Fitting a nanobody to a (2Fe-2S)-binding protein

How can a binder cover an oily patch of protein while satisfying the charged groups beside it? This site on a (2Fe-2S)-binding protein from Pseudomonadota sets methionines and a tyrosine among acidic side chains on a helical stretch, next to loops bearing cysteine and valine. Burying nonpolar surface is generally favorable, but a carboxylate that gives up its water needs a polar partner in return.

The target sequence: MLEGASGGGVKRLIFLSDDGEIAIDADESVSVMQAAKAHGVPGIDADCGGSMVCGTCHVYVLDDLRGTLPAPSDMEREMLEYVPDPHPEARLSCQLRVSDCADGMRFEVPHAQR

The starting binder, a nanobody of 122 residues: QVQLVESGGGMVQPGGSLRLSCAASGFTYIVFSMSWVRRAPGKGPEWVSTIFIRGGNIYYADSVKGRFTISRDNAKNTLYLQMNSLKPEDTALYYCARLSRSPSTGRNIVHWGQGTQVTVSS

Predicted starting complex, target first:
Amino acid sequence: MLEGASGGGVKRLIFLSDDGEIAIDADESVSVMQAAKAHGVPGIDADCGGSMVCGTCHVYVLDDLRGTLPAPSDMEREMLEYVPDPHPEARLSCQLRVSDCADGMRFEVPHAQR
Amino acid sequence: QVQLVESGGGMVQPGGSLRLSCAASGFTYIVFSMSWVRRAPGKGPEWVSTIFIRGGNIYYADSVKGRFTISRDNAKNTLYLQMNSLKPEDTALYYCARLSRSPSTGRNIVHWGQGTQVTVSS
């Protein structure tokens, strides 16, 4: 983690799967996908390494009650139609910045990408 | 067997142009959406551009909009990336990529080429 001289913070993110919950303290300077992979969250394959072309980083956002996440770009929206289980709450986690998440934000890891 | 072979990379000065090609074989090219993705040394992959088959929609990363143009020649099974006004930060290994779906699992799968190196330096 590279926060020493800079003022970067952390957010608590919670990932739900068939096997239970995993809570992580995610660095605000990275994407949700990067934080999840760095902390060993299973089921986020990210086969394209976060380059948006595979959709295997998609998650469902369970409680963005304050609307803090930016709307998906046109590219992200079109890619979300290619994922196995399209859903209005689906997002590509590589396109979500931890800094844009509410503290304690909850995500569901889709079964289909596992 | 799916094969994607990139070519056209090289060394060029800032402000120059290159045209990358990706020759596709082993699959029915015209029914697949295609992308360019680049990886600079020591960095993760960065999306550059995608041409979708549905609707013919084309998208670009903000960093390349107005400078790069993606196109495809379906008769030749070839994807192109015209890169103009090149900058040092465009230096990277450029991969062409095909998005597909596994018929057995329904998962999205990306097939990658080997990449072609673009180096922009004065």

Residues are numbered sequentially along each chain, not by an antibody scheme, and CDR1 to CDR3 are the nanobody's variable loops. All structures and outcomes here are computed, and none has been confirmed by experiment. Each design is made from the best design so far, at first the starting binder, which cannot be placed reliably on the target.

Design 1 changes R to F at position 101 in the binder's CDR3, where the arginine has no known partner. Should we expect an improvement?

Prediction: No, expect no meaningful change. Trading a positive charge for an aromatic ring leaves the placement uncertain, and the mutation is not kept.

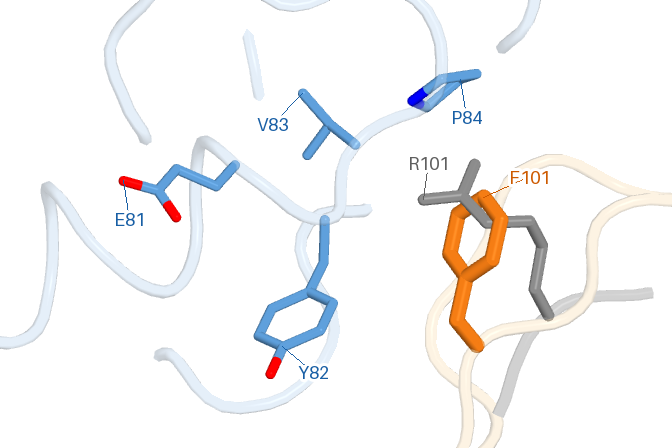
R to F at position 101, with the old side chain in gray, the new one in orange, and target E81, Y82, V83 and P84 in blue. Here and below, any dashes link polar atoms that lie close in one sampled model; the discussion ignores those that don't recur across predictions.

Design 2 changes G to R at position 106 in CDR3, another position with unknown contacts. Does the binder become less sticky?

Prediction: No, it should be about equally sticky. Arginine adds bulk and charge but yields no dependable pose, so the glycine stays.

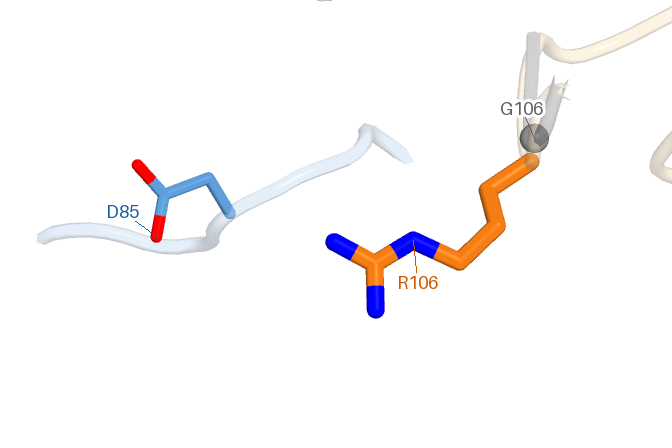
G to R at position 106, with target D85.

Design 3 changes F to E at position 52 and Y to H at position 59, both in CDR2 and neither with established contacts. Is it at least as good as the best design so far?

Prediction: No, it falls short, and both mutations are dropped. Replacing large aromatic groups with more polar ones may remove useful packing surface, but the pose is unresolved and neither mutation can be blamed alone.

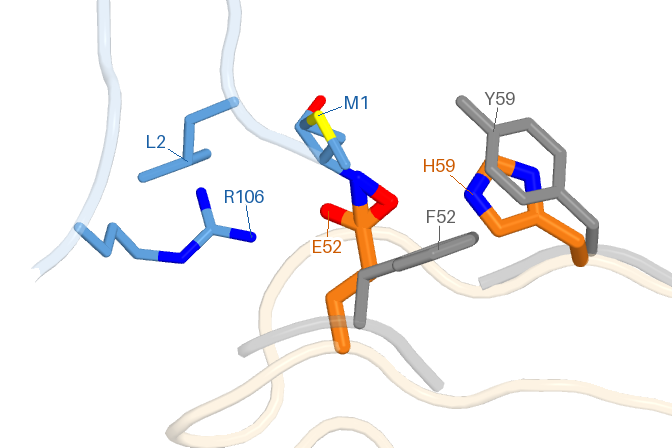
F to E at position 52 and Y to H at position 59, with the old binder laid onto the new pose and target M1, L2 and R106.

Design 4 changes only that tyrosine, Y to T at position 59. Is this likely to hurt the interaction?

Prediction: Yes, it likely hurts, so the tyrosine stays. There are no trustworthy contacts to inspect, though the single mutation suggests that tyrosine offers something a short hydroxyl-bearing side chain cannot.

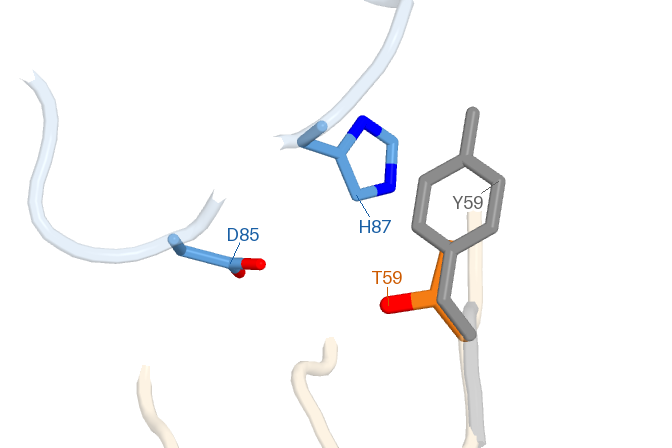
Y to T at position 59, with the old binder laid onto the new pose and target D85 and H87.

Design 5 changes S to V at position 35 in CDR1 and F to R at position 52 in CDR2, whose partners are undetermined. Should the binder improve?

Prediction: No, expect a decline, and neither mutation is kept. Both designs that replace binder F52 fare worse, which hints that its ring matters, but each carries another mutation and lacks a reliable pose.

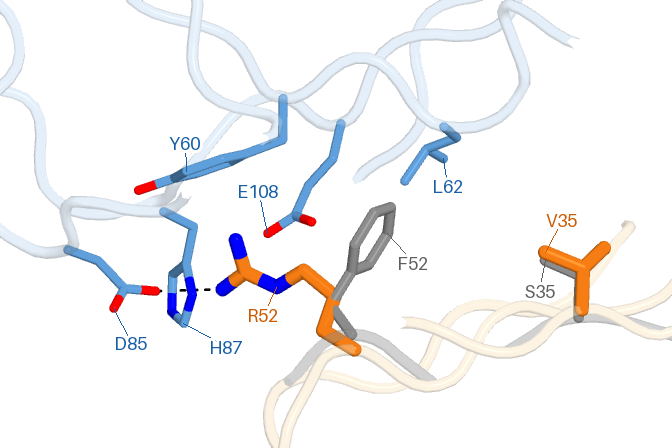
S to V at position 35 and F to R at position 52, with the old binder laid onto the new pose and target Y60, L62, D85, H87 and E108.

Design 6 changes S to D at position 35 and R to K at position 101, again with no contacts to go on. Does the binder lose stickiness?

Prediction: Yes, it should be less sticky, and the pair is dropped. Lysine preserves a charge while aspartate introduces one that would be costly to bury, but the uncertain structure cannot show which matters.

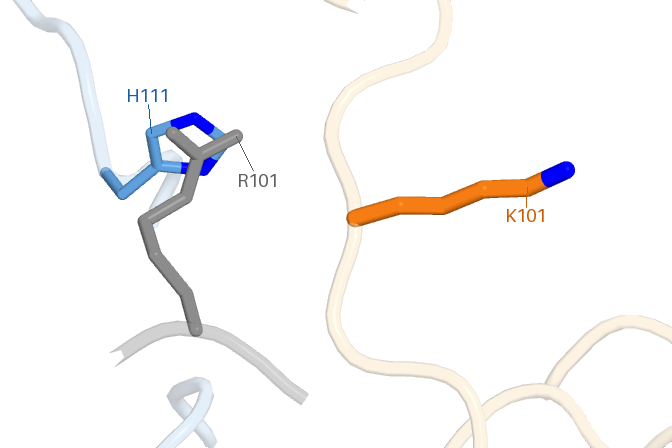
R to K at position 101, with the old binder laid onto the new pose and target H111.

Design 7 changes S to Y at position 33 in CDR1 and V to G at position 110 in CDR3, neither yet placed against the target. Does it clear the bar set by the best design so far?

Prediction: No, it falls short and is set aside. Added bulk or lost nonpolar surface could be responsible, and there is no settled pose to distinguish them.

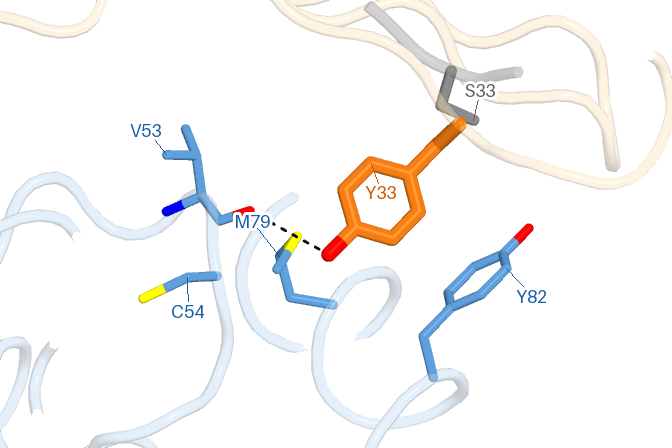
S to Y at position 33, with target V53, C54, M79 and Y82.

Design 8 changes L to Y at position 99 in CDR3, where the leucine's contacts are unknown. Is the interaction likely to suffer?

Prediction: Yes, it likely suffers, and the leucine stays. Tyrosine's hydroxyl may be hard to accommodate, though with the placement still doubtful this is only a guess.

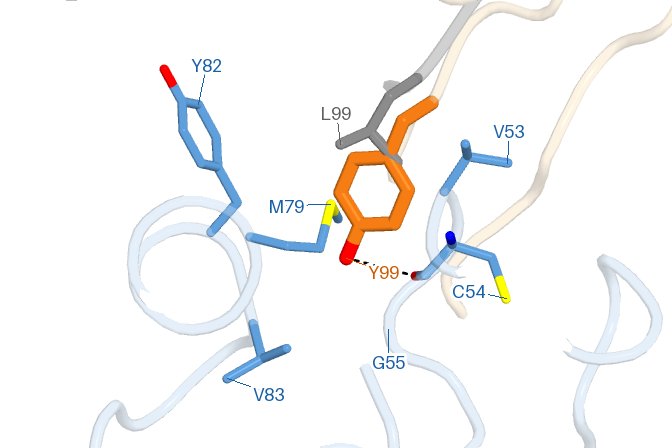
L to Y at position 99, with target V53, C54, G55, M79, Y82 and V83.

Design 9 changes R to W at position 107 in CDR3, removing an arginine with no assigned partner. Should we expect better binding?

Prediction: No, expect a decline, so the arginine remains. A rigid indole may fit less easily than a flexible charged chain, but no reliable contacts explain the result.

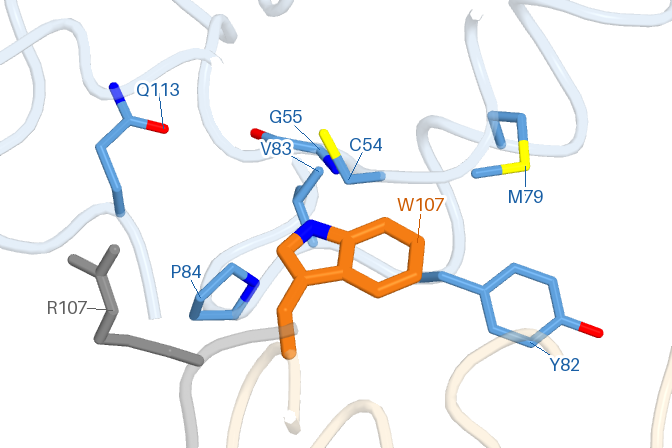
R to W at position 107, with target C54, G55, M79, Y82, V83, P84 and Q113.

Design 10 returns to the unplaced glycine, changing G to D at position 106. Does the binder become less sticky?

Prediction: No, it should be about as sticky as before, and the mutation is not kept. Neither charge at this position settles the pose or makes a clear difference, suggesting a tolerant spot in this background.

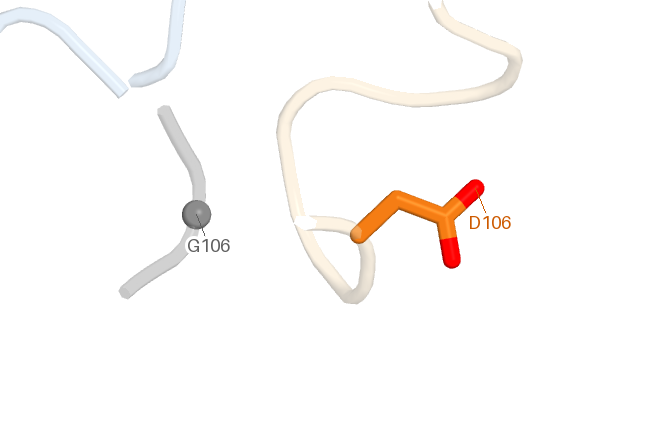
G to D at position 106, with the old binder laid onto the new pose and no target residue close enough to draw.

Design 11 changes L to F at position 99 and V to I at position 110, enlarging nonpolar residues whose contacts are undefined. Is it at least as good as the best design so far?

Prediction: Yes, it roughly matches it, but does not replace it. The pair seems tolerated, perhaps because both side chains remain nonpolar, although the pose is still uncertain.

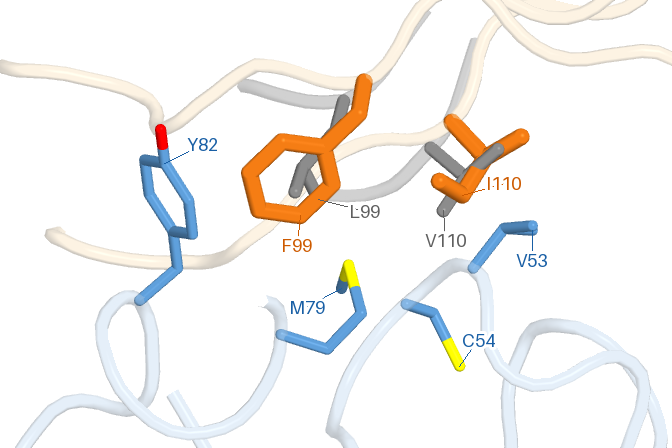
L to F at position 99 and V to I at position 110, with target V53, C54, M79 and Y82.

Design 12 changes Y to S at position 29 in CDR1, where the tyrosine has no known partner. Is this likely to hurt the interaction?

Prediction: No, it should help greatly, and this becomes the best design so far. The nanobody now takes a well-defined pose, yet its S29 makes no consistent contact with the target. Direct contacts therefore do not explain the gain. The bulky tyrosine may obstruct the approach or favor an unsuitable loop shape.

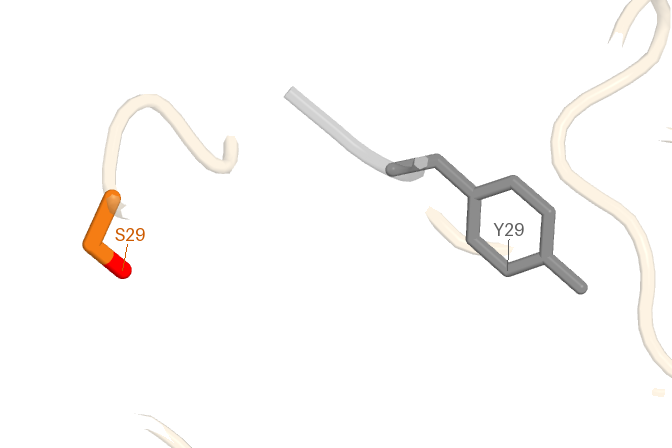
Y to S at position 29, with the old binder laid onto the new pose and no target residue close enough to draw.

Design 13, carrying S29 forward, changes Y to R at position 59 and V to T at position 110. Binder Y59 lies against target D74, M75 and E78 and hydrogen bonds to E78, while binder V110 touches target C54. Should we expect an improvement?

Prediction: No, expect a large decline, and both mutations are dropped. The defined pose is lost. Arginine might seem suited to acidic neighbors, but it may not reproduce the ring's packing, and threonine puts a hydroxyl into a nonpolar contact. Either or both could be responsible.

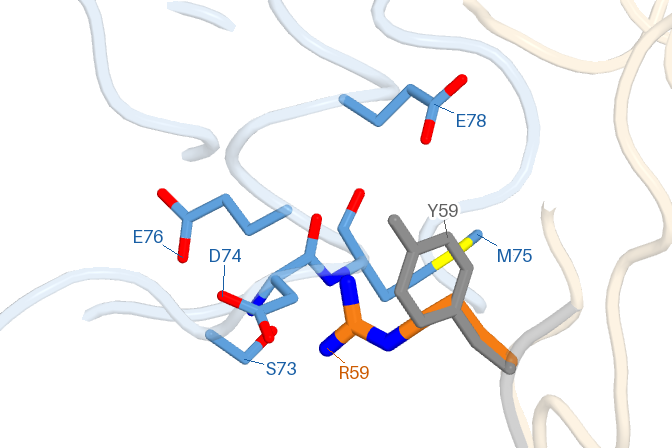
Y to R at position 59, with the variant laid onto the earlier design's pose and target S73, D74, M75, E76 and E78.

Design 14 changes N to F at position 108 in CDR3. The asparagine hydrogen bonds to the backbone of target C54 and Y82. Does the binder lose stickiness?

Prediction: Yes, it should be less sticky, so the asparagine stays. Phenylalanine rests against target Y82, but the backbone hydrogen bonds disappear. The ring's packing apparently does not repay the loss of a polar partner for the target's main chain.

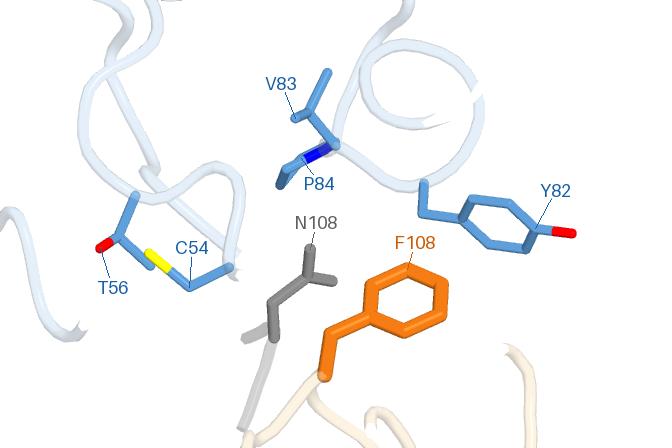
N to F at position 108, with target C54, T56, Y82, V83 and P84.

Design 15 changes Y to N at position 59, replacing the tyrosine that spans target D74, M75 and E78. Does it hold its own against the best design so far?

Prediction: No, it falls far short and is discarded. Asparagine reaches only target M75, and the hydrogen bond to E78 is gone. Elsewhere, target Y82 loses contact with binder F32 and gains it with binder L99. Every replacement tried at position 59 accompanies a decline, suggesting that tyrosine's broad ring and distant hydroxyl together suit this partly oily, partly acidic surface.

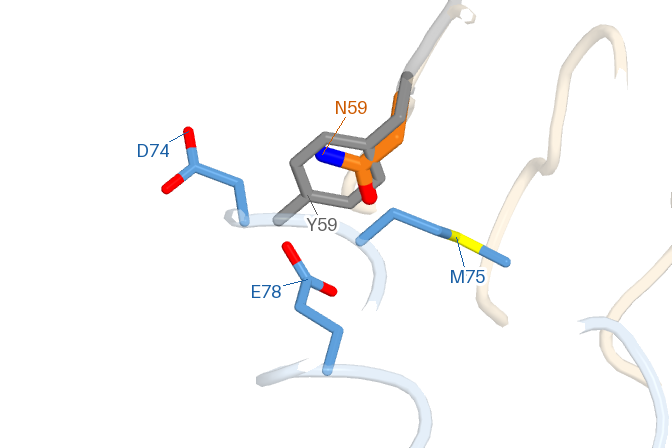
Y to N at position 59, with target D74, M75 and E78.

Design 16 changes G to T at position 55 in CDR2 and L to F at position 99. The glycine has no regular partner, while the leucine sits against target C54 and M79. Is this likely to hurt the interaction?

Prediction: No, it should help, and both mutations enter the best design so far. Binder T55 hydrogen bonds to target E78, and binder F99 meets target M79 and Y82. Binder N108 gains contact with target R114 but loses its bond to the C54 backbone. Binder W47 leaves target V53, and binder R101 loses its bond to the backbone of target Y82. The new polar partner and aromatic packing plausibly outweigh these losses, though neither mutation is tested alone.

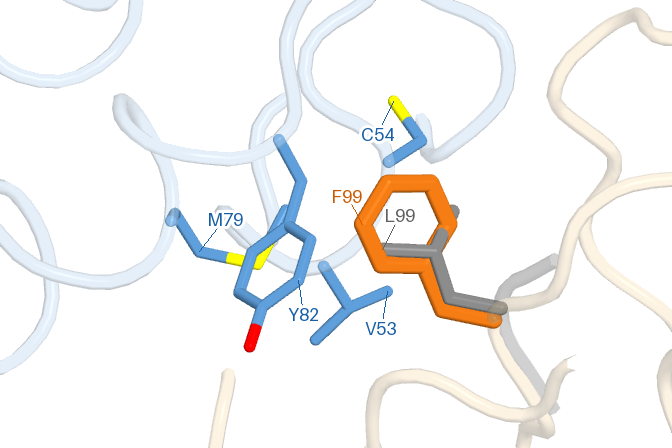
L to F at position 99, with target V53, C54, M79 and Y82.

Design 17 changes F to P at position 32 in CDR1, where the phenylalanine leans on target Y82. Should the binder improve?

Prediction: No, expect a decline, so the phenylalanine stays. Proline still touches target Y82, so a lost partner is not the explanation. Its smaller ring may cover the tyrosine less well, or its restricted backbone may strain the loop.

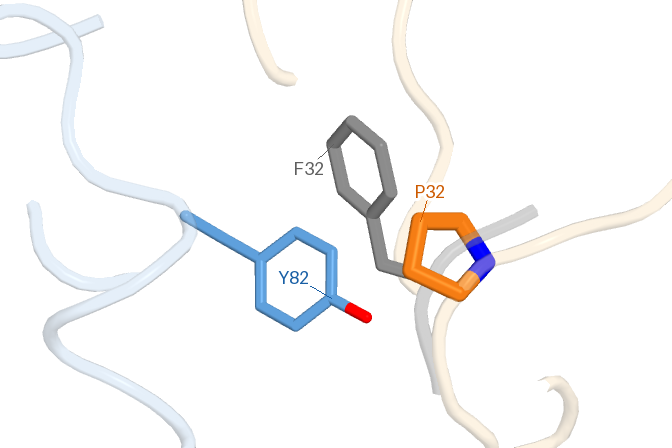
F to P at position 32, with target Y82.

The best design overall is design 16, which has a confidently modelled interface and is predicted to bind far better than the start. It carries Y to S at position 29, G to T at position 55 and L to F at position 99.

Its sequence: QVQLVESGGGMVQPGGSLRLSCAASGFTSIVFSMSWVRRAPGKGPEWVSTIFIRTGNIYYADSVKGRFTISRDNAKNTLYLQMNSLKPEDTALYYCARFSRSPSTGRNIVHWGQGTQVTVSS

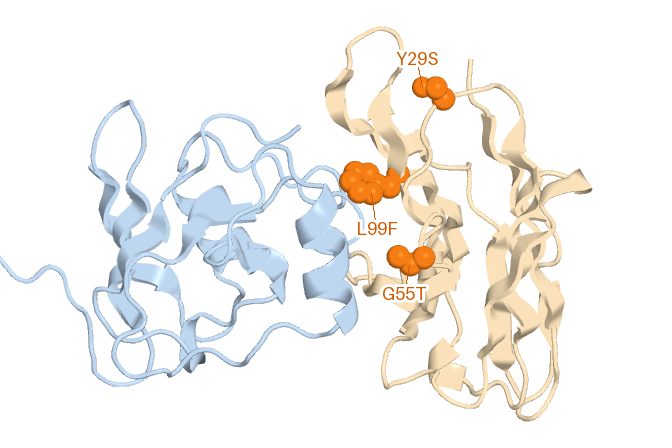
The whole final complex, with the target in pale blue, the binder in pale orange and the side chains that differ from the start as orange spheres.

Against this target, the predictions favor aromatic side chains over the helical patch. Binder Y59 has the strongest support, covering target M75 while hydrogen bonding to E78. Binder F52 spans target M75, E78, M79 and Y82, with binder F32 and F99 also gathered around Y82. The acidic edge takes polar partners: binder T55 and N57 hydrogen bond to target E78, and binder R54 forms a salt bridge with target E81, though N57 and R54 are never varied.

The modelled interface also favors a small polar residue at binder position 108, where asparagine bonds to the backbone of target Y82. Nonpolar side chains cover the neighboring loop, with binder V110 on target C54 and the untested framework residues V37, P45, W47 and W112 along the target's stretch from C48 to V53.

Finally, the predictions favor a small serine over tyrosine at binder position 29, even without a direct contact. They argue against replacing binder Y59, and against proline at 32, tyrosine at 99, tryptophan at 107 or phenylalanine at 108, although the results for tyrosine at 99 and tryptophan at 107 come from designs with no reliable pose.